Nanobody substitutions against a DUF177 domain-containing protein

The target is a DUF177 domain-containing protein from Lentisphaerota, and the sequence used may be a single domain of it.

Target sequence: MIKIFTSRITYDGIIVEGEEPSEIFELDNERGLIAASPLKYKLKITPINGGYLATGSAEAIFELICDKCLAHFKERVKNSDICHLYENYHASELDLTEDIREDILILLPHRFMCSESCKGICFKCGTNLNIKQCSCHDTEKPDSVWNELNNLKI

Starting nanobody sequence: QVQLQESGGGLVQAGGSLRLSCAASGSIGSFLYVGWYRQAPGKQRELVAHSIGESNIKYADSVKGRFTISRDNAKNTVYLQMNSLKPEDTAVYYCNAATYRSGGRLRTYWGQGTQVTVSS

In silico complex, binder last:
């Protein structure tokens, strides 16, 4: 939880730094996510008329399964442009948890790729074609999936 | 939705054996990728073994020669045979499966995990 008592926020603002365990991301198990590092953050919170402004940065490292070749890789995700306005805020505690979580998650791509030039895998034998070729023939791969993978060349 | 449920965990003495099972609600033979991961306290989840397609099988170096991944498509079950267990094998073990859906999008499923504890 990323929370701060509003009584600690001076008119000049306050800087808060920390780490939250990776459970903060609340990622479901249906994505190609193997692991996440703790969420690291550094935020400045300043009072404004009737509320607070939170600015700063956050980052995490994700271990992912490549959507094309199924290899494992790590991806650093950093948001250096965090900016949240909390208007008409009267509670004794400012809870930044959901907003900082979403600032990182919005930067995750819809598809996880180990490289732009990834060659993928053979759908029959499972060979990683970035490492070696196999001898499988076209009659043994799904045409629709192959066509869609070719269309995803980046 | 595909659901994965692990079983076969428990407490075992060092040098012992366990076989983990992962039952799938859908056809496991339709999954291109099946795998086992583990997570020890205070550590990140790591690959133990995976099987991709017909012939691509990989093991973590720390388990090579001791662990064997297999699947039985008739029973919709993935197995991890764990022999010569060591205290450092103590972890929660997770089953994982993945396949490509229409549109080339990878769909990944995880089980809830089963505890393995190896005492010295």
């Amino acid at each position: 939880m990323i929370k701060i008592f509003t009584s600690r926020i001076t008119y000049d603002g306050i800087i808060v730094e920390g780490e939250e365990p990776s459970e903060i991301f609340e990622l479901d198990n249906e994505r190609g996510l193997i692991a996440a590092s703790p969420l690291k953050y550094k935020l400045k919170i300043t009072p404004i008329n009737g509320g607070y402004l939170a600015t700063g940065s956050a980052e995490a490292i994700f271990e992912l399964i490549c959507d094309k070749c199924l290899a494992h890789f790590k991806e650093r995700v950093k948001n250096s442009d965090i900016c949240h306005l909390y208007e008409n805020y009267h509670a004794s505690e400012l809870d930044l948890t959901e907003d900082i979580r979403e600032d990182i998650l919005i930067l995750l791509p819809h598809r996880f790729m180990c490289s732009e030039s990834c060659k993928g895998i053979c759908f029959k034998c499972g060979t990683n074609l970035n490492i070696k070729q196999c001898s499988c023939h076209d009659t043994e791969k799904p045409d629709s999936v192959w066509n869609e993978l070719n269309n995803l060349k980046i | 939705q595909v659901q994965l449920q692990e079983s076969g965990g428990g407490l075992v003495q060092a040098g012992g054996s366990l076989r983990l099972s992962c039952a799938a609600s859908g056809s496991i033979g339709s999954f291109l990728y099946v795998g086992w991961y583990r997570q020890a306290p205070g550590k990140q989840r790591e690959l133990v073994a995976h099987s991709i397609g017909e012939s691509n099988i990989k093991y973590a170096d720390s388990v090579k020669g001791r662990f064997t991944i297999s699947r039985d498509n008739a029973k919709n079950t993935v197995y991890l045979q764990m022999n010569s267990l060591k205290p450092e094998d103590t972890a929660v073990y997770y089953c994982n499966a993945a396949t490509y859906r229409s549109g080339g999008r990878l769909r990944t499923y995880w089980g809830q995990g089963t505890q393995v504890t190896v005492s010295s």

The site spans target residues Asn29 to Ala35, Asp67 to His72, His110 and Arg111, and Ile121 to Gly126. The nanobody, numbered sequentially along its chain, meets it with all three CDR loops and part of its framework. Nothing here was measured: structures and binding effects alike are computational predictions. Each variant is built on and compared with the best design so far, called the reference.

The first variant combines Y100L and R105Y in CDR3. Tyr100 hydrogen-bonds to the target backbone at Asp67 and Lys68 and rests against Asp67 and Phe123, while Arg105 bonds to the backbone of target His110. The predicted verdict is a gain, and this variant becomes the reference. Leu100 keeps only the Phe123 contact, and Tyr105 lies against target Asp67, Lys68, Arg111 and Met113. The pose shifts, giving binder Leu106 a backbone hydrogen bond with Asp67 but separating binder Glu54 from target Lys124. A broad ring may suit the long side chains here, though the two substitutions cannot be credited separately.

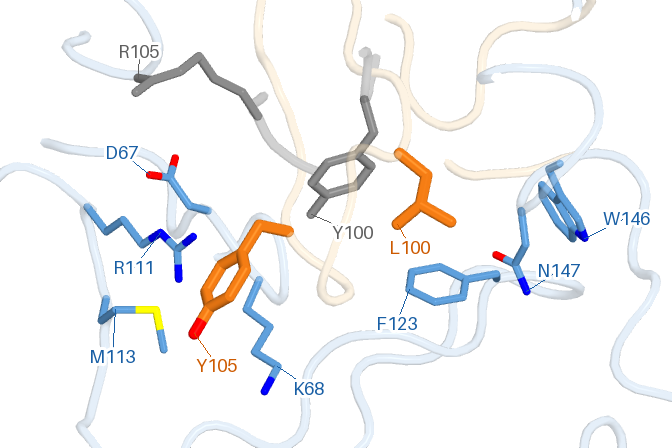
Y100L and R105Y with target Asp67, Lys68, Arg111, Met113 and Phe123, showing old side chains in gray, new ones in orange and target residues in blue. Each close-up shows one of several predicted models, with close polar atoms joined by dashes; the discussion ignores those that don't recur across predictions.

S102H and L106H place two histidines in CDR3. Ser102 has no stable target contact, whereas Leu106 touches Asp67, Leu70 and Ile121 besides making its backbone bond. Introducing the pair lowers predicted affinity. His102 stays free, and His106 keeps the bond to Asp67 and adds one to the Lys68 backbone, while binder Ile52 loses target Leu70. A polar ring beside the hydrophobic Leu70 and Ile121 may cost more than the extra bond returns.

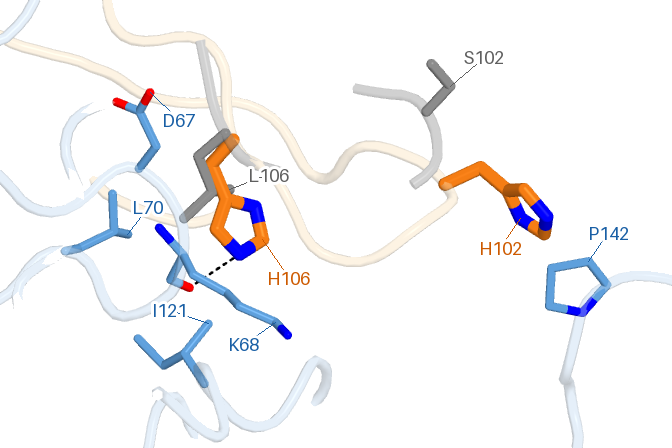
L106H and S102H with target Asp67, Lys68, Leu70 and Ile121.

I28H replaces a CDR1 isoleucine that makes no lasting contact with the target. It likely leaves the binder neither tighter nor looser than the reference, and is not kept. His28 is equally unengaged, which probably explains the indifference.

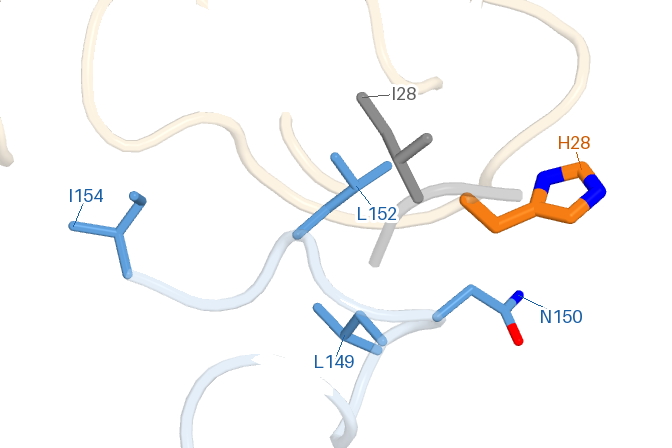
I28H with target Leu149, Asn150, Leu152 and Ile154.

R101K, L106I and T108E all fall in CDR3. Arg101 is free of the target, Leu106 sits against Asp67, Leu70 and Ile121, and Thr108 touches Arg31 and Gly32. The computed result is a large loss. No reliable pose emerges, so the new contacts are unknown. Isoleucine branches close to the backbone and might disturb the bond to Asp67, and Glu108 might be repelled by target Glu30, but neither idea is tested alone.

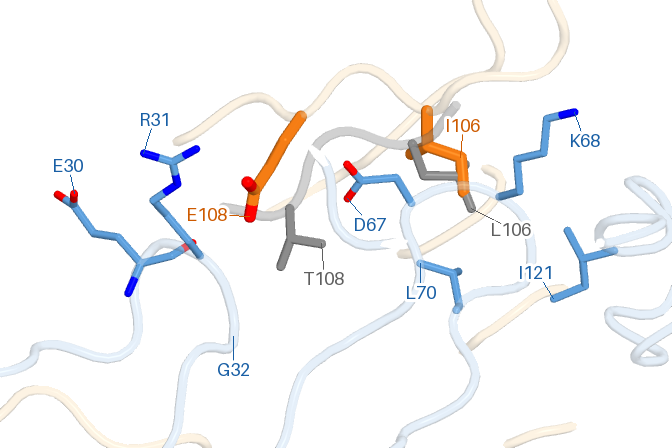
L106I and T108E with target Glu30, Arg31, Gly32, Asp67, Leu70 and Ile121.

The next variant carries I28G, R101H and R107Q. Ile28 and Arg101 have no stable partners, and Arg107 lies near the like charge of target Arg31. Introducing all three leaves predicted affinity about level, so the reference stands. None of the new residues engages the target, and removing the apparent repulsion brings no evident benefit.

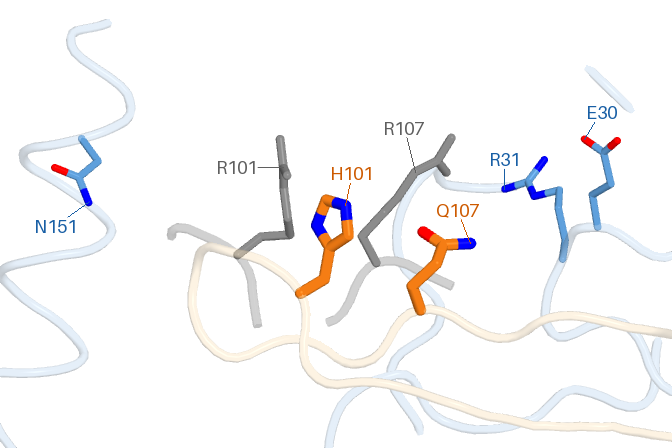
R107Q and R101H with target Glu30, Arg31 and Asn151.

S55R in CDR2 comes with R101L and L106E in CDR3. Of the old residues, only Leu106 holds the target steadily, at Asp67, Leu70 and Ile121. Together the substitutions likely make a much looser binder. The complex cannot be modelled with confidence. Glu106 is a plausible cause, since it would put a negative charge beside Asp67 and a hydrophobic patch, but the bulky Arg55 may also contribute.

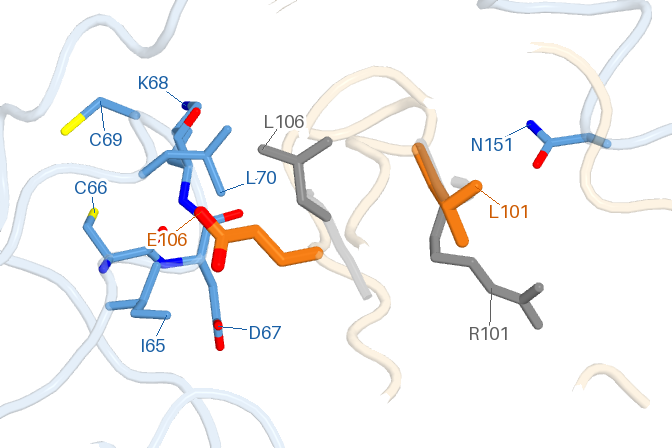
L106E and R101L, laid onto the reference pose, with target Asp67, Lys68, Leu70 and Asn151.

Y33A trims a CDR1 tyrosine that leans on target Leu70. The prediction is a gain, and Y33A is carried into the new reference. Ala33 only grazes Leu70, but CDR2 engages more fully: Glu54 regains its packing and backbone bond with target Lys124, and Ser55 forms a backbone bond with target Cys125. The large ring may have been holding CDR2 away from this segment, so that giving up one contact allows better ones nearby.

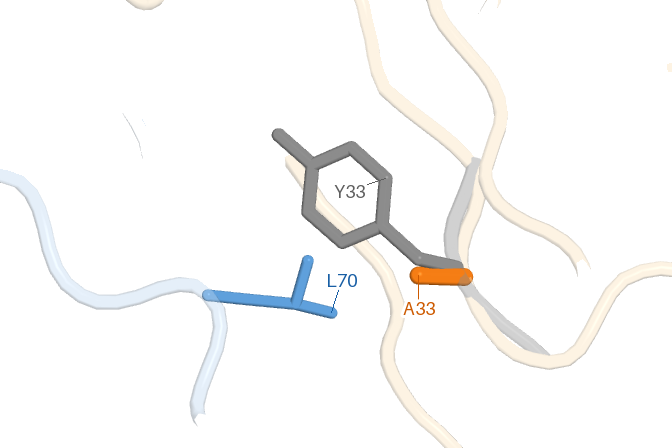
Y33A with target Leu70.

G103L and G104N add side chains to consecutive CDR3 glycines. Gly103 brushes target Lys68, and Gly104 lightly touches Asp67, Lys68 and Phe123. Introducing them sharply lowers predicted affinity. Leu103 finds no partner, and Asn104 makes only the same faint contacts. The pose shifts, with binder Tyr37 leaving target Ile34 and binder Gln44 losing its packing on Ala35 and its bond to Ala36. Glycine permits backbone angles that other residues resist, so the loop may need it at one of these positions.

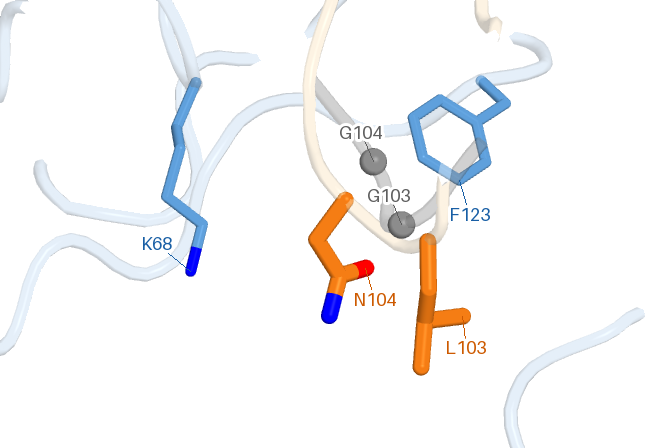
G104N and G103L with target Lys68 and Phe123.

N56K in CDR2 is paired with R101L. Asn56 hydrogen-bonds to the target backbone at Cys125 and Gly126 and rests on Gly126, while Arg101 is unengaged. The pair likely makes the binder far looser than the reference. Lys56 touches Gly126 and Thr127 but loses both bonds and approaches the positive charge of target Lys132, while Leu101 touches nothing. The pose moves, again weakening the framework's hold on target Ile34 to Ala36. The lost bonds and added repulsion make N56K the likelier cause.

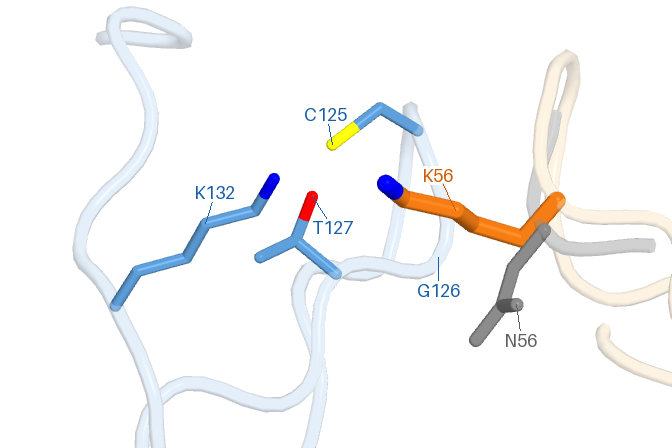
N56K with target Cys125, Gly126, Thr127 and Lys132.

S55F alters the neighboring CDR2 serine, which bonds to the backbone of target Cys125 through both its own backbone and its hydroxyl. The modelled verdict is a large loss. Phe55 keeps the backbone bond and lies against Cys125, but has no hydroxyl to offer. Binder Tyr37 and Gln44 also lose contacts with target Ile34 to Ala36, suggesting that bulk here disturbs how the whole nanobody sits.

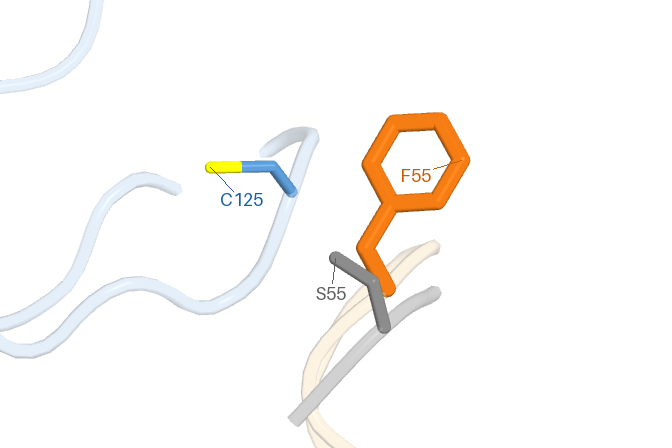
S55F with target Cys125.

L106F enlarges the CDR3 leucine, which in this reference touches target Asp67 and Leu70. Introducing it keeps predicted affinity about the same, and the reference is unchanged. Phe106 preserves the backbone bond to Asp67 and also reaches Lys68, Ile121 and Phe123, while binder Trp110 loses a hydrogen bond to target Asn29. The patch appears to have room for a nonpolar ring, but wider contact does not guarantee a gain.

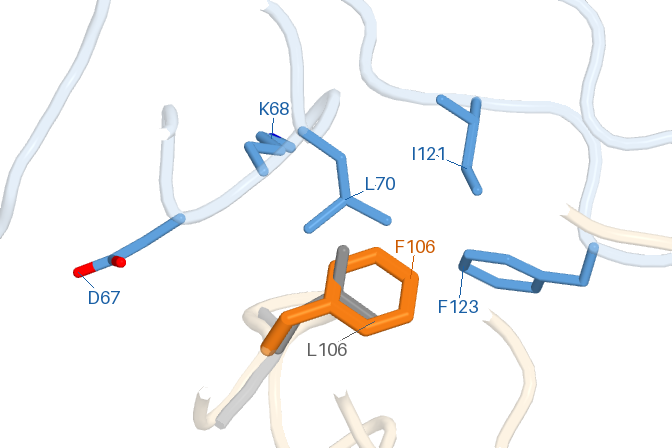
L106F with target Asp67, Lys68, Leu70, Ile121 and Phe123.

L32N, G104T and Y105N span CDR1 and CDR3. Leu32 sits against target Ile121 and Phe123, Gly104 skims Asp67, Lys68 and Phe123, and Tyr105 covers Asp67, Arg111 and Met113. This combination likely gives a much looser binder, and it yields no dependable pose. Two packing residues become small and polar while a glycine gains a branched side chain, and any of these could be responsible.

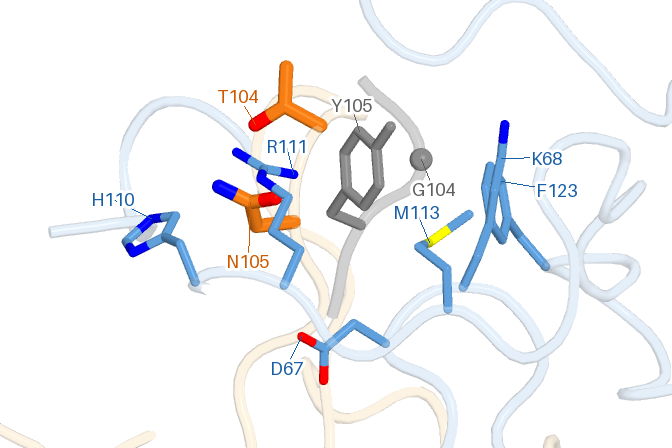
Y105N and G104T, laid onto the reference pose, with target Asp67, Lys68, Arg111, Met113 and Phe123.

F31I in CDR1 joins G103D and L106F in CDR3. Phe31 has no stable contact, Gly103 brushes target Lys68, and Leu106 touches Asp67 and Leu70. The predicted verdict is a gain, and all three enter the reference. Asp103 forms a salt bridge with target Arg111, Phe106 again spreads to Ile121 and Phe123, and Ile31 grazes target Ile154. The pose shifts, bringing framework Arg71 onto target Leu152, although Ser55 loses its hydroxyl bond. Since L106F alone was neutral, the gain probably needs at least one of the others, with the salt bridge a plausible contributor. Position 103 evidently need not be glycine.

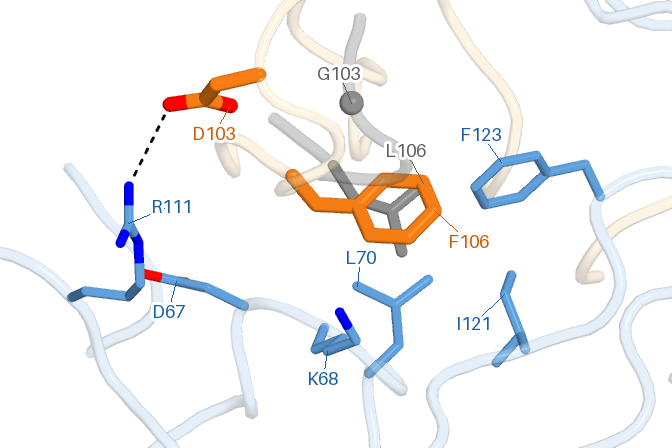
L106F and G103D with target Asp67, Lys68, Leu70, Arg111, Ile121 and Phe123.

R101L now appears alone, replacing an arginine that still has no stable target contact. Introducing it leaves predicted affinity essentially unchanged, and it is not kept. Leu101 is also unengaged, and the loss of the binder's Arg71 contact with Leu152 and Arg107 salt bridge with Glu30 has little apparent effect. This suggests that the earlier losses involving R101L came from its companion substitutions.

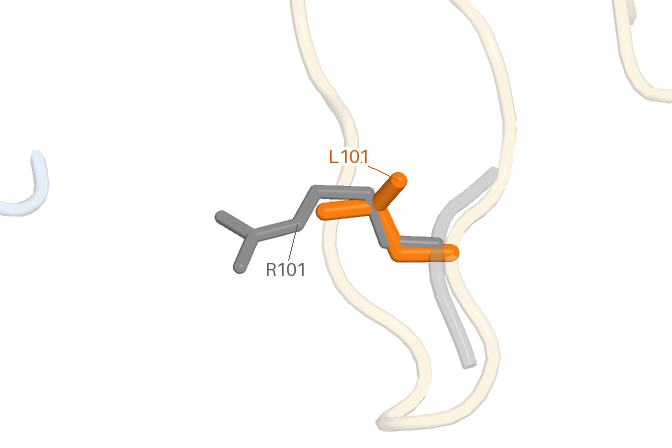
R101L, with no target residue close enough to be drawn.

L32I is combined with T99R. Leu32 in CDR1 now rests on target Phe123, Val145 and Leu149, while Thr99 in CDR3 has no steady partner. The pair likely makes the binder neither tighter nor looser, so the reference stays. Ile32 only grazes target Ile121, Phe123 and Pro142, and Arg99 remains free. The contacts do not explain why the lighter packing costs so little.

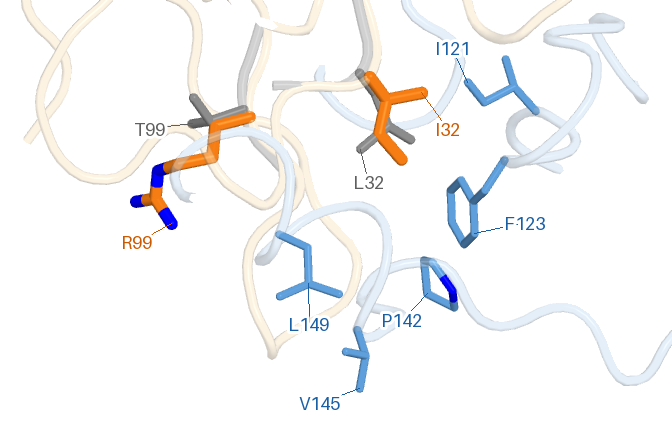
L32I and T99R with target Ile121, Phe123, Pro142, Val145 and Leu149.

The best design overall carries F31I, Y33A, Y100L, G103D, R105Y and L106F. It is predicted to bind far better than the starting nanobody, with a confidently modelled interface.

Final sequence: QVQLQESGGGLVQAGGSLRLSCAASGSIGSILAVGWYRQAPGKQRELVAHSIGESNIKYADSVKGRFTISRDNAKNTVYLQMNSLKPEDTAVYYCNAATLRSDGYFRTYWGQGTQVTVSS

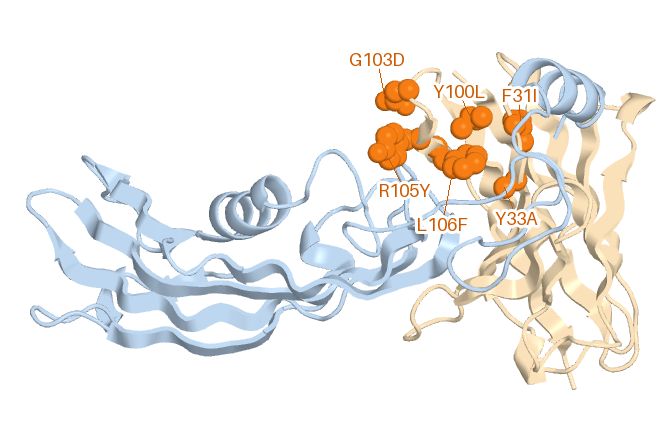
The final complex, with the target in pale blue, the binder in pale orange and side chains that differ from the start as orange spheres.

The predictions favor a CDR3 that bonds to the backbone of target Asp67 and covers the surrounding surface. That means leucine or phenylalanine at binder position 106 over Leu70, tyrosine at 105 against Arg111 and Met113, leucine at 100 on Phe123, and aspartate at 103 facing Arg111, though the support for the last three comes only from combined substitutions. In CDR1 they favor a small residue at 33 and a hydrophobic one at 32. In CDR2, Glu54, Ser55 and Asn56 pair with the target backbone from Lys124 to Gly126, while framework Tyr37 and Gln44 hold Ile34 to Ala36, a grip weakened in several of the poorest variants. Positions 28 and 101 appear tolerant. The predictions argue against bulk at 55 and, less directly, against lysine at 56, polar or beta-branched residues at 106, and replacing Gly104.